Side-chain changes in a minibinder against MutT

The target is the DNA mismatch repair protein MutT from Thalassospira.

Target sequence: MAGPIFGTPRMGQSYNVQDCVYAVIKRENGDVAVARTPKGIVLLGGGVEDGESERDALYREAYEESGYRAHILSRLGFASQYVNNAAKDRFRLKRATFFLCELTEKIGPPVDQDHELLWLPYKEAHESLIRPFHRWALEFVR

Starting binder sequence: SRFDFAAFARRRGRKAPYYLIRYLIFLEEMARRRGGSRAWRRRVRKLRAFAERQGYDIERYKRELA

A model of the two together, with the target as the first chain:
């Protein structure tokens, strides 16, 4: 389960581990699903909660962030990233499993209103993603 | 992820109960499964309480969405 580690931890800083799941989604025309958030462009996904399977977390995050049901096709890989938010005194090591997915039924607008689903050409998605480990995961579907 | 049901309801108007009750159905199903945890049950409680404060007839909307 070892994968690449992105970002640079600050010397002496404690990091809280956050287990995460993310969806890599590419439709027939080559566009990739991403979410625009106040922090920037990210993959759909987020933290796995206590007692929640990775699969259930992915279905939940996809619905909450895009308004769609998701279908998991396969597991792509695992990677981690240090994320420093000094302004909020929040230091996390995000350990993420990435899944190849498709969005299926649109159920409604996303309930997480900080997220806006966008479909971008591969190259633009790759250039716009703010997280290195999201960019790494997207490369599986170039 | 941030959830502001009041802002959602203002934005979606008369369609808000349909969208929020559909989400409630999803959350209740996920909470029922073995992987459902305190977090899922908390989401169900918060959404149900919001729907009740808004006066949404939850059971009527569930029947309409069935």
């Amino acid at each position: 389960m070892a994968g690449p580690i992105f970002g640079t931890p600050r010397m002496g800083q404690s990091y809280n581990v956050q287990d995460c799941v993310y969806a890599v989604i590419k439709r027939e025309n080559g566009d990739v699903a991403v979410a625009r958030t106040p922090k920037g462009i990210v993959l759909l996904g987020g933290g796995v909660e206590d007692g929640e399977s990775e699969r259930d977390a992915l279905y939940r995050e996809a619905y909450e962030e895009s308004g769609y049901r998701a279908h998991i096709l396969s597991r792509l890989g695992f990677a981690s990233q240090y994320v420093n938010n000094a302004a909020k005194d929040r230091f996390r090591l995000k350990r993420a499993t990435f899944f190849l997915c498709e969005l299926t039924e649109k159920i409604g607008p996303p309930v997480d209103q900080d997220h806006e689903l966008l479909w971008l050409p591969y190259k633009e998605a790759h250039e716009s993603l703010i997280r290195p480990f999201h960019r790494w995961a997207l490369e599986f579907v170039r | 992820s941030r959830f502001d049901f009041a802002a959602f309801a203002r934005r979606r108007g008369r369609k808000a109960p349909y969208y929020l009750i559909r989400y409630l159905i999803f959350l209740e199903e996920m909470a029922r499964r073995r992987g459902g945890s305190r977090a899922w049950r908390r989401r169900v409680r918060k959404l149900r309480a919001f729907a009740e404060r808004q006066g949404y007839d939850i059971e009527r909307y569930k029947r309409e969405l069935a």

All structures and outcomes here come from computed predictions rather than measurements.

Q: The binder's Phe3 rests against target Glu64 and Val111, and its Arg43 pairs with target Glu49 and Glu64. Does changing phenylalanine 3 to glycine and arginine 43 to valine improve on the starting design?

A: No, predicted binding declines, so the start remains the parent, the best design so far. The mutant has no reliable docked position, perhaps because packing and charge pairing go together.

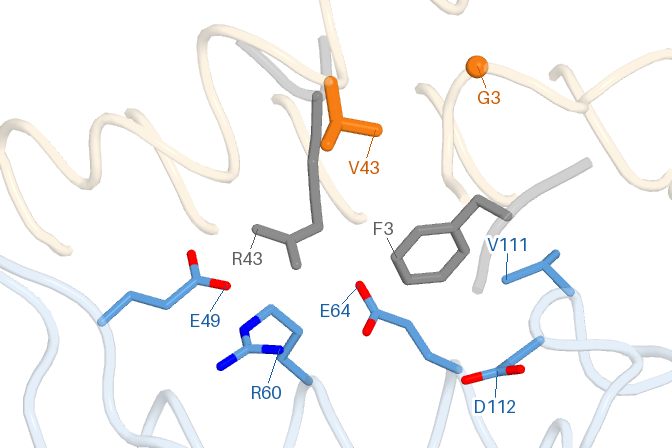
Arginine 43 to valine and phenylalanine 3 to glycine on the parent's pose, old side chains gray, new orange, and target residues including Glu49, Glu64 and Val111 blue. Throughout, dashed lines are the polar contacts of just the one model drawn; only those that persist from model to model count as bonds in the text.

Q: Binder Arg22 lies against target Ile107. Does arginine 22 to leucine, with the salt-bridging arginine 43 to asparagine, undermine the parent?

A: Yes, modelled binding weakens. The pose is too uncertain to show which change is responsible.

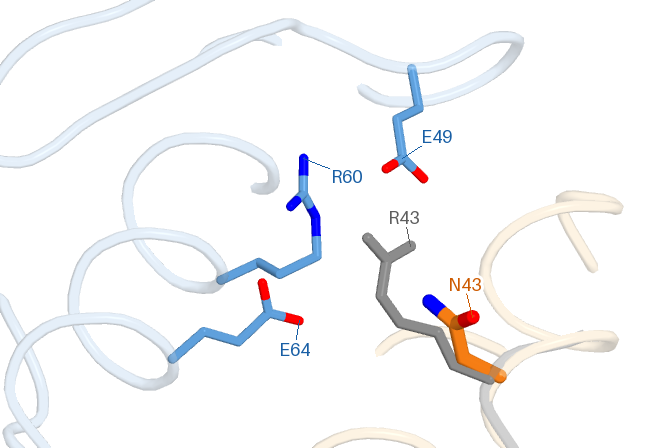
Arginine 43 to asparagine on the parent's pose, with target Glu49, Arg60 and Glu64.

Q: Binder Arg11 hydrogen-bonds to target Gln113, and binder Phe26 meets target Tyr63. Is arginine 11 to phenylalanine with phenylalanine 26 to leucine an improvement or a regression?

A: A predicted regression, with no dependable pose. Losing either the hydrogen-bond donor or the ring at 26 could matter.

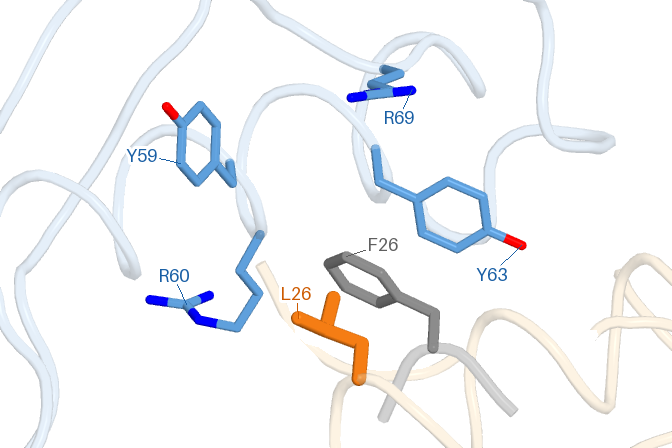
Phenylalanine 26 to leucine, with target Tyr59, Tyr63 and Arg69.

Q: Binder Ala7 grazes target Gln113, while binder Tyr23 sits against target Tyr63, Glu64 and Val111, hydrogen-bonding to the first two. What do alanine 7 to histidine and tyrosine 23 to isoleucine do to affinity?

A: They are expected to reduce it. Placement becomes uncertain, plausibly because isoleucine lacks tyrosine's ring and hydroxyl.

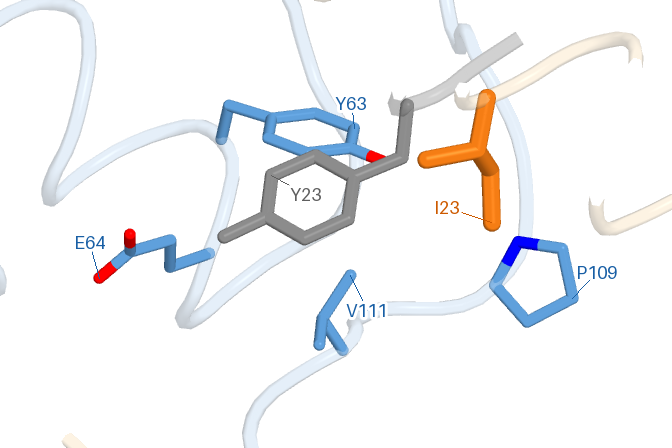
Tyrosine 23 to isoleucine, with target Tyr63, Glu64 and Val111.

Q: Binder Phe3 covers target Glu64 and Val111, and binder Phe8 covers target Pro109, Val111 and Gln113. With phenylalanine 3 to arginine and phenylalanine 8 to valine, which way would binding move?

A: Upward, by prediction, and this mutant becomes the parent. Both new residues make only faint contact, which does not explain the gain. Fresh packing elsewhere, including binder Ala39 against target Gly51 and Glu52, may contribute.

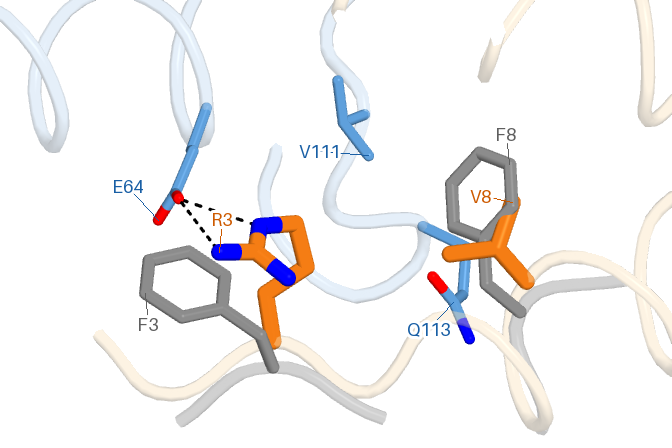
Phenylalanine 3 to arginine and phenylalanine 8 to valine, with target Glu64, Val111 and Gln113.

Q: Binder Ala7 now has no steady partner, while binder Arg11 meets target Gln113 and pairs with Asp114. Where do alanine 7 to leucine and arginine 11 to methionine take binding?

A: Sharply downward in the model, with no trustworthy pose. Methionine cannot keep the salt bridge, though the bulkier leucine may also interfere.

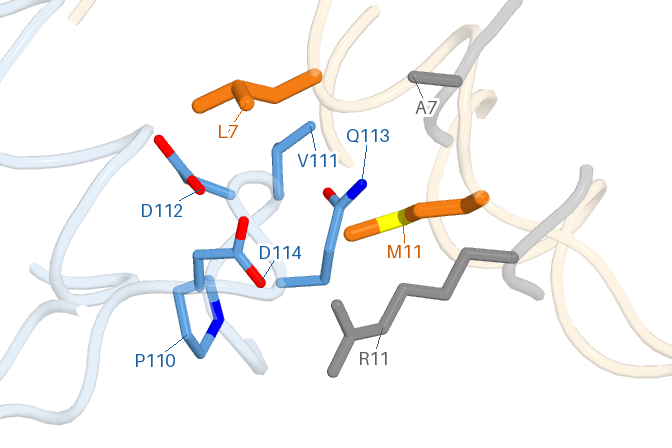
Arginine 11 to methionine and alanine 7 to leucine on the parent's pose, with target Gln113 and Asp114.

Q: Binder Ser1 hydrogen-bonds through its backbone to target Glu65, and binder Phe26 spans target Tyr63 and Ile107. Do serine 1 to lysine and phenylalanine 26 to valine improve binding?

A: No, computed binding declines. The backbone bond moves to target Glu61, and valine retains only Tyr63, probably being too short to reach Ile107.

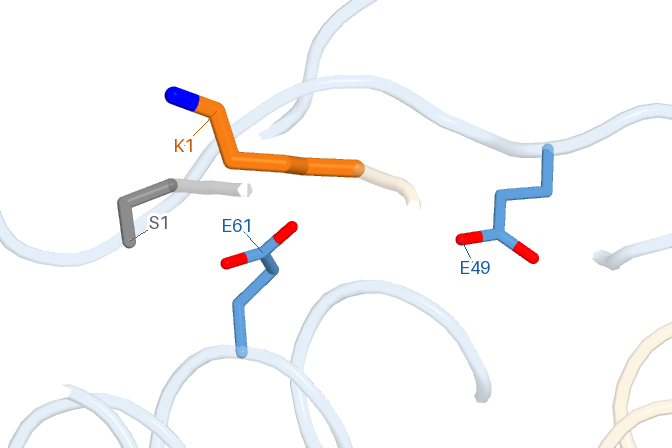
Serine 1 to lysine, with target Glu49 and Glu61.

Q: Binder Tyr19 rests on target Pro109. Does tyrosine 19 to arginine, with the unengaged alanine 7 to leucine, undermine the parent?

A: Yes, predicted binding falls steeply, and no clear pose emerges. Aromatic rings suit proline, but Leu7 appears in both steep losses so far, so either change could be responsible.

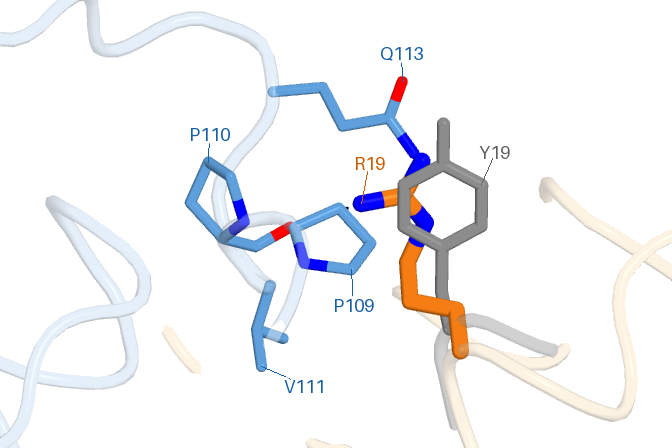
Tyrosine 19 to arginine, with target Pro109, Val111 and Gln113.

Q: Binder Arg3 only brushes target Glu64. Is arginine 3 to leucine an improvement or a regression?

A: A large predicted improvement, and it is carried forward. Leucine settles against target Glu64, Val111 and Asp112, and the backbone of binder Ala7 gains a hydrogen bond to target Gln113. A compact hydrophobic side chain seems to fit beside Val111 better than a flexible charged one, despite the nearby acids.

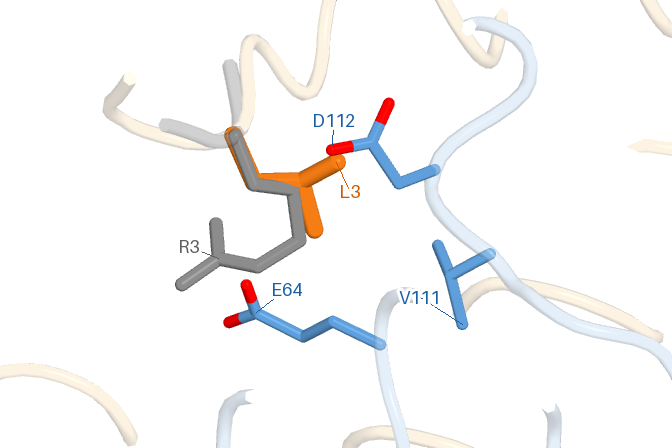
Arginine 3 to leucine, with target Glu64, Val111 and Asp112.

Q: Binder Arg22 lies along target Ile107, Gly108 and Pro109, and binder Arg38 skims target Gly51. What do arginine 22 to leucine and arginine 38 to proline do to affinity?

A: They leave predicted affinity about level, and the parent stays. Leucine makes only light contacts and proline none that persist, suggesting neither arginine is essential here.

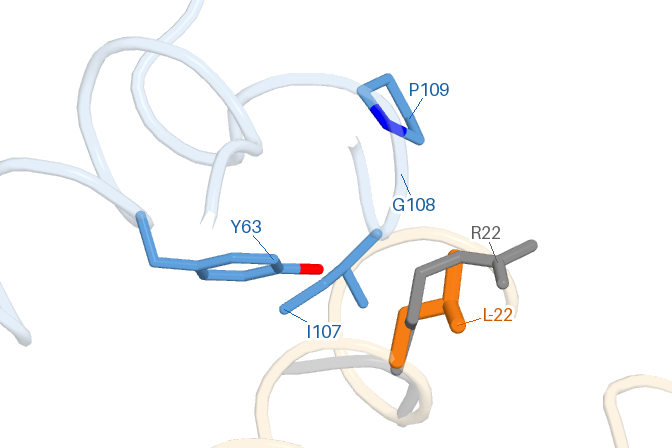
Arginine 22 to leucine, with target Tyr63, Ile107, Gly108 and Pro109.

Q: Binder Tyr23 contacts target Tyr63, Glu64 and Val111, with a hydrogen bond to Glu64. Which way would tyrosine 23 to tryptophan move binding?

A: Far downward, the model says. Tryptophan keeps those neighbours but loses the Glu64 bond, and binder Ala7 loses its bond too. An aromatic ring alone is apparently not enough.

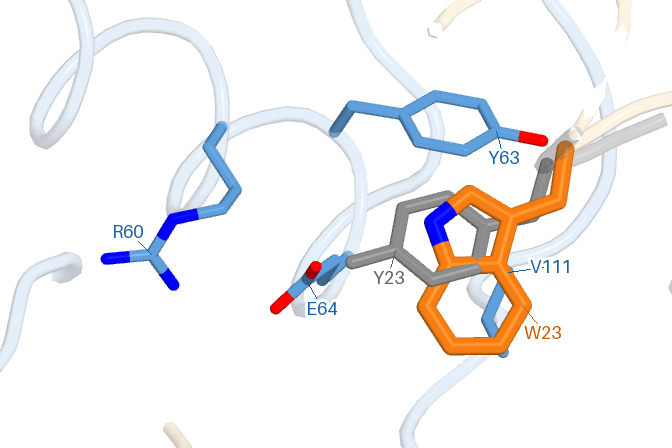
Tyrosine 23 to tryptophan, with target Tyr63, Glu64 and Val111.

Q: Binder Phe26 touches target Tyr63 and Ile107, while binder Arg43 pairs with target Glu49 and leans on the like-charged Arg60. Where do phenylalanine 26 to methionine and arginine 43 to threonine take binding?

A: Steeply downward, by prediction. Methionine loses Ile107 and threonine hardly reaches Glu49. These losses probably outweigh any relief from charge repulsion.

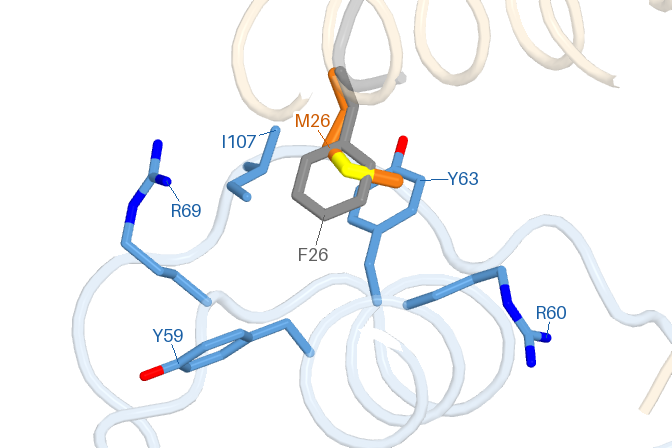
Phenylalanine 26 to methionine, with target Tyr63, Arg69 and Ile107.

Q: Binder Arg12 lightly contacts target Pro110 and Gln113. Does arginine 12 to alanine improve binding?

A: No, predicted binding is on a par, and the parent is kept. Alanine still grazes Gln113 while contacts elsewhere come and go, so the long side chain seems to add little here.

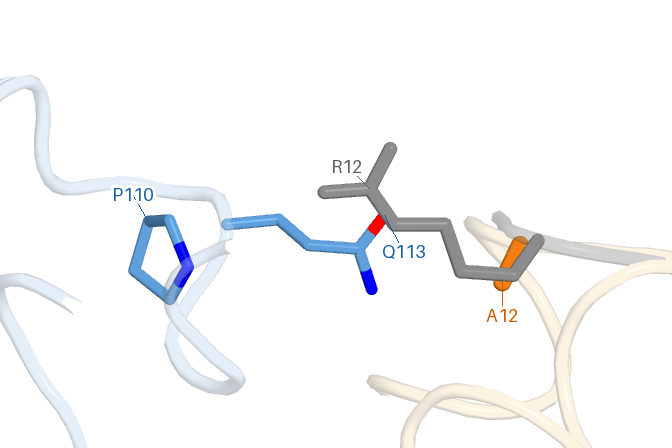
Arginine 12 to alanine, with target Pro110 and Gln113.

Q: Binder Met30 presses against target Tyr59. Does methionine 30 to leucine, with the loosely engaged arginine 12 to glutamate, undermine the parent?

A: Yes, severely in the model. The binder shifts, leucine loses Tyr59, and binder Glu29 parts from target Arg69. Branched leucine may fit less well than flexible methionine, though the charge reversal could also contribute.

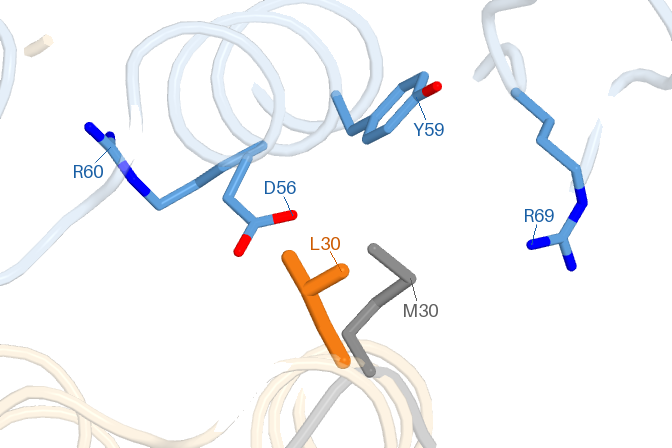
Methionine 30 to leucine, with target Asp56, Tyr59 and Arg60.

Q: Given the hold of binder Tyr23 on target Tyr63, Glu64 and Val111, is tyrosine 23 to valine an improvement or a regression?

A: A large computed regression. Valine reaches only Tyr63 and the binder moves, suggesting that tyrosine's length and hydroxyl anchor the pose.

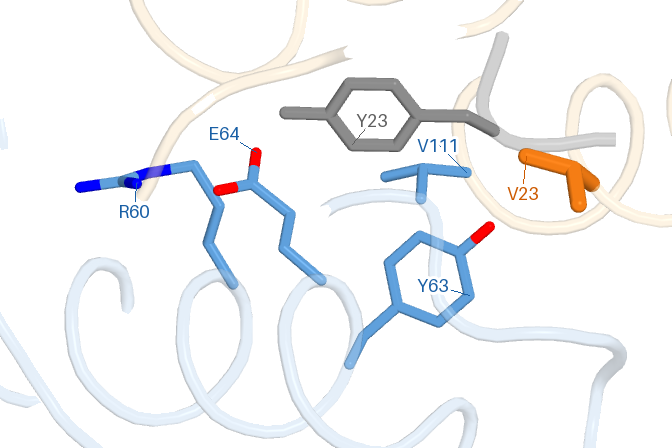
Tyrosine 23 to valine, with target Tyr63, Glu64 and Val111.

Q: The backbone of binder Ala7 hydrogen-bonds to target Gln113, and binder Arg33 sits near target Arg69. What do alanine 7 to arginine and arginine 33 to glutamate do to affinity?

A: They raise predicted affinity, and both are kept. Arg7 forms a salt bridge with target Asp114, and Glu33 turns repulsion from Arg69 into attraction. Better charge matching is the likely reason, though neither change is tested alone.

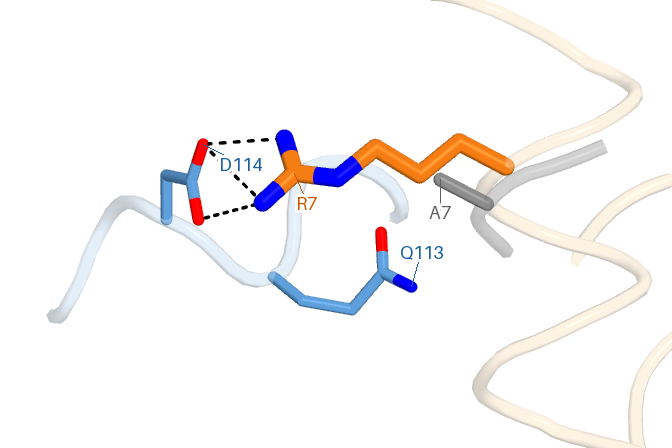
Alanine 7 to arginine, with target Gln113 and Asp114.

Q: Binder Tyr19 covers target Pro109, and binder Met30 covers target Tyr59. With tyrosine 19 to glutamate and methionine 30 to glutamine, which way would binding move?

A: Downward, as modelled. Both polar replacements make only glancing contact, and binder Glu33 loses its salt bridge. These target rings probably prefer less polar partners.

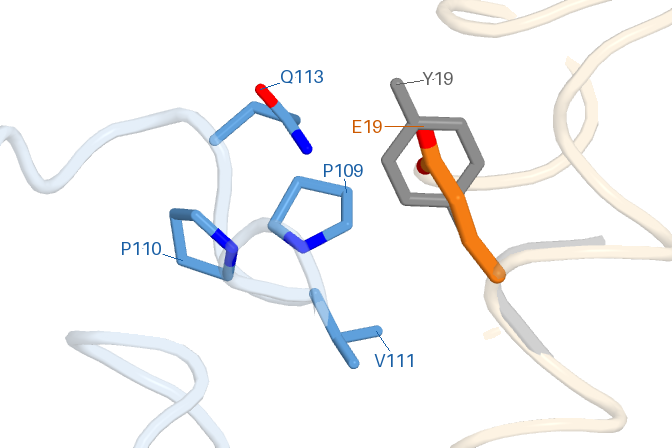
Tyrosine 19 to glutamate, with target Pro109, Val111 and Gln113.

Q: Binder Met30 meets target Tyr59, while binder Ala39 nestles against target Gly51 and Glu52, bonding backbone to backbone with Gly51. Where do methionine 30 to leucine and alanine 39 to leucine take binding?

A: Far downward in the prediction. Leu30 scarcely reaches Tyr59, Leu39 keeps the packing without the backbone bond, and binder Glu33 loses its salt bridge. Leucine at 30 is again suspect, but not isolated.

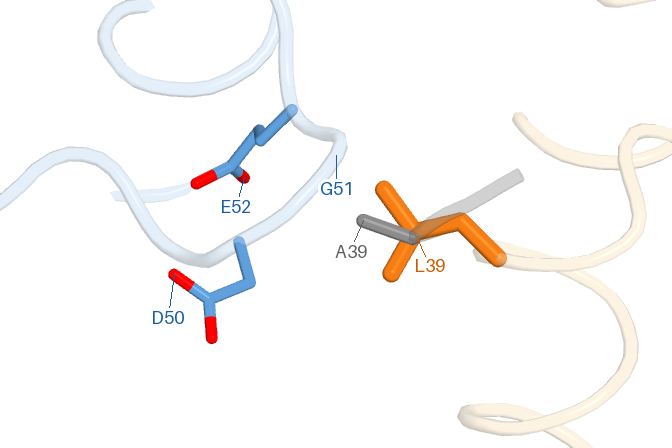
Alanine 39 to leucine, with target Asp50, Gly51 and Glu52.

Q: Binder Arg34 pairs with target Asp56 and touches Tyr59, and binder Ala39 adjoins target Gly51 and Glu52. Do arginine 34 to tyrosine and alanine 39 to serine improve binding?

A: Yes, predicted binding improves, and both are kept. Tyrosine lies against target Arg55 and Tyr59, while binder Ser39 and Trp40 hydrogen-bond to Asp56. Together these may more than repay the lost salt bridge.

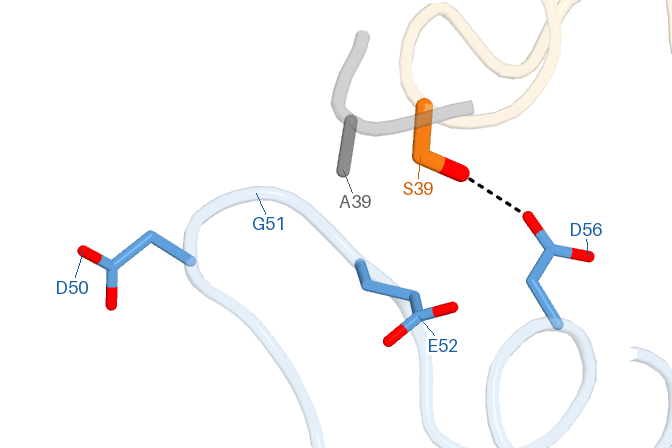
Alanine 39 to serine, with target Gly51, Glu52 and Asp56.

This last mutant is the best overall, with a confident modelled interface and far better predicted binding than the start. It carries Leu3, Arg7, Val8, Glu33, Tyr34 and Ser39.

Final binder sequence: SRLDFARVARRRGRKAPYYLIRYLIFLEEMAREYGGSRSWRRRVRKLRAFAERQGYDIERYKRELA

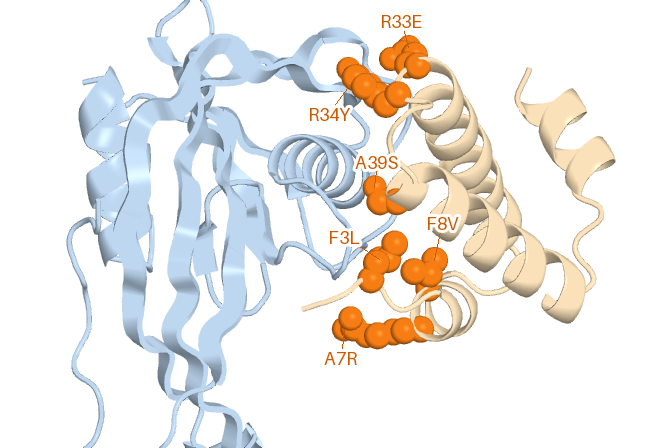
The final complex, target pale blue and binder pale orange, with side chains that differ from the start as orange spheres.

The predictions most clearly favor binder Tyr23, whose ring packs while it hydrogen-bonds to target Glu64, and leucine over arginine at binder position 3, beside target Val111. Paired changes suggest, less firmly, keeping binder Tyr19 on target Pro109, an aromatic Phe26 across target Tyr63 and Ile107, and a flexible Met30 on target Tyr59.

Around this core, they favor matched charges: binder arginines at 7 and 11 for target Asp114, arginine at 43 for target Glu49, and glutamates at 29 and 33 for target Arg69. Binder Tyr34 with a small hydrogen-bonding residue at 39 appears to suit the patch around target Asp56, while binder positions 12, 22 and 38 tolerate some substitution. The predictions argue against tryptophan or valine at 23 and, more tentatively, against leucine at 7 or 30, losing the ring at 19 or 26, and shortening Arg43.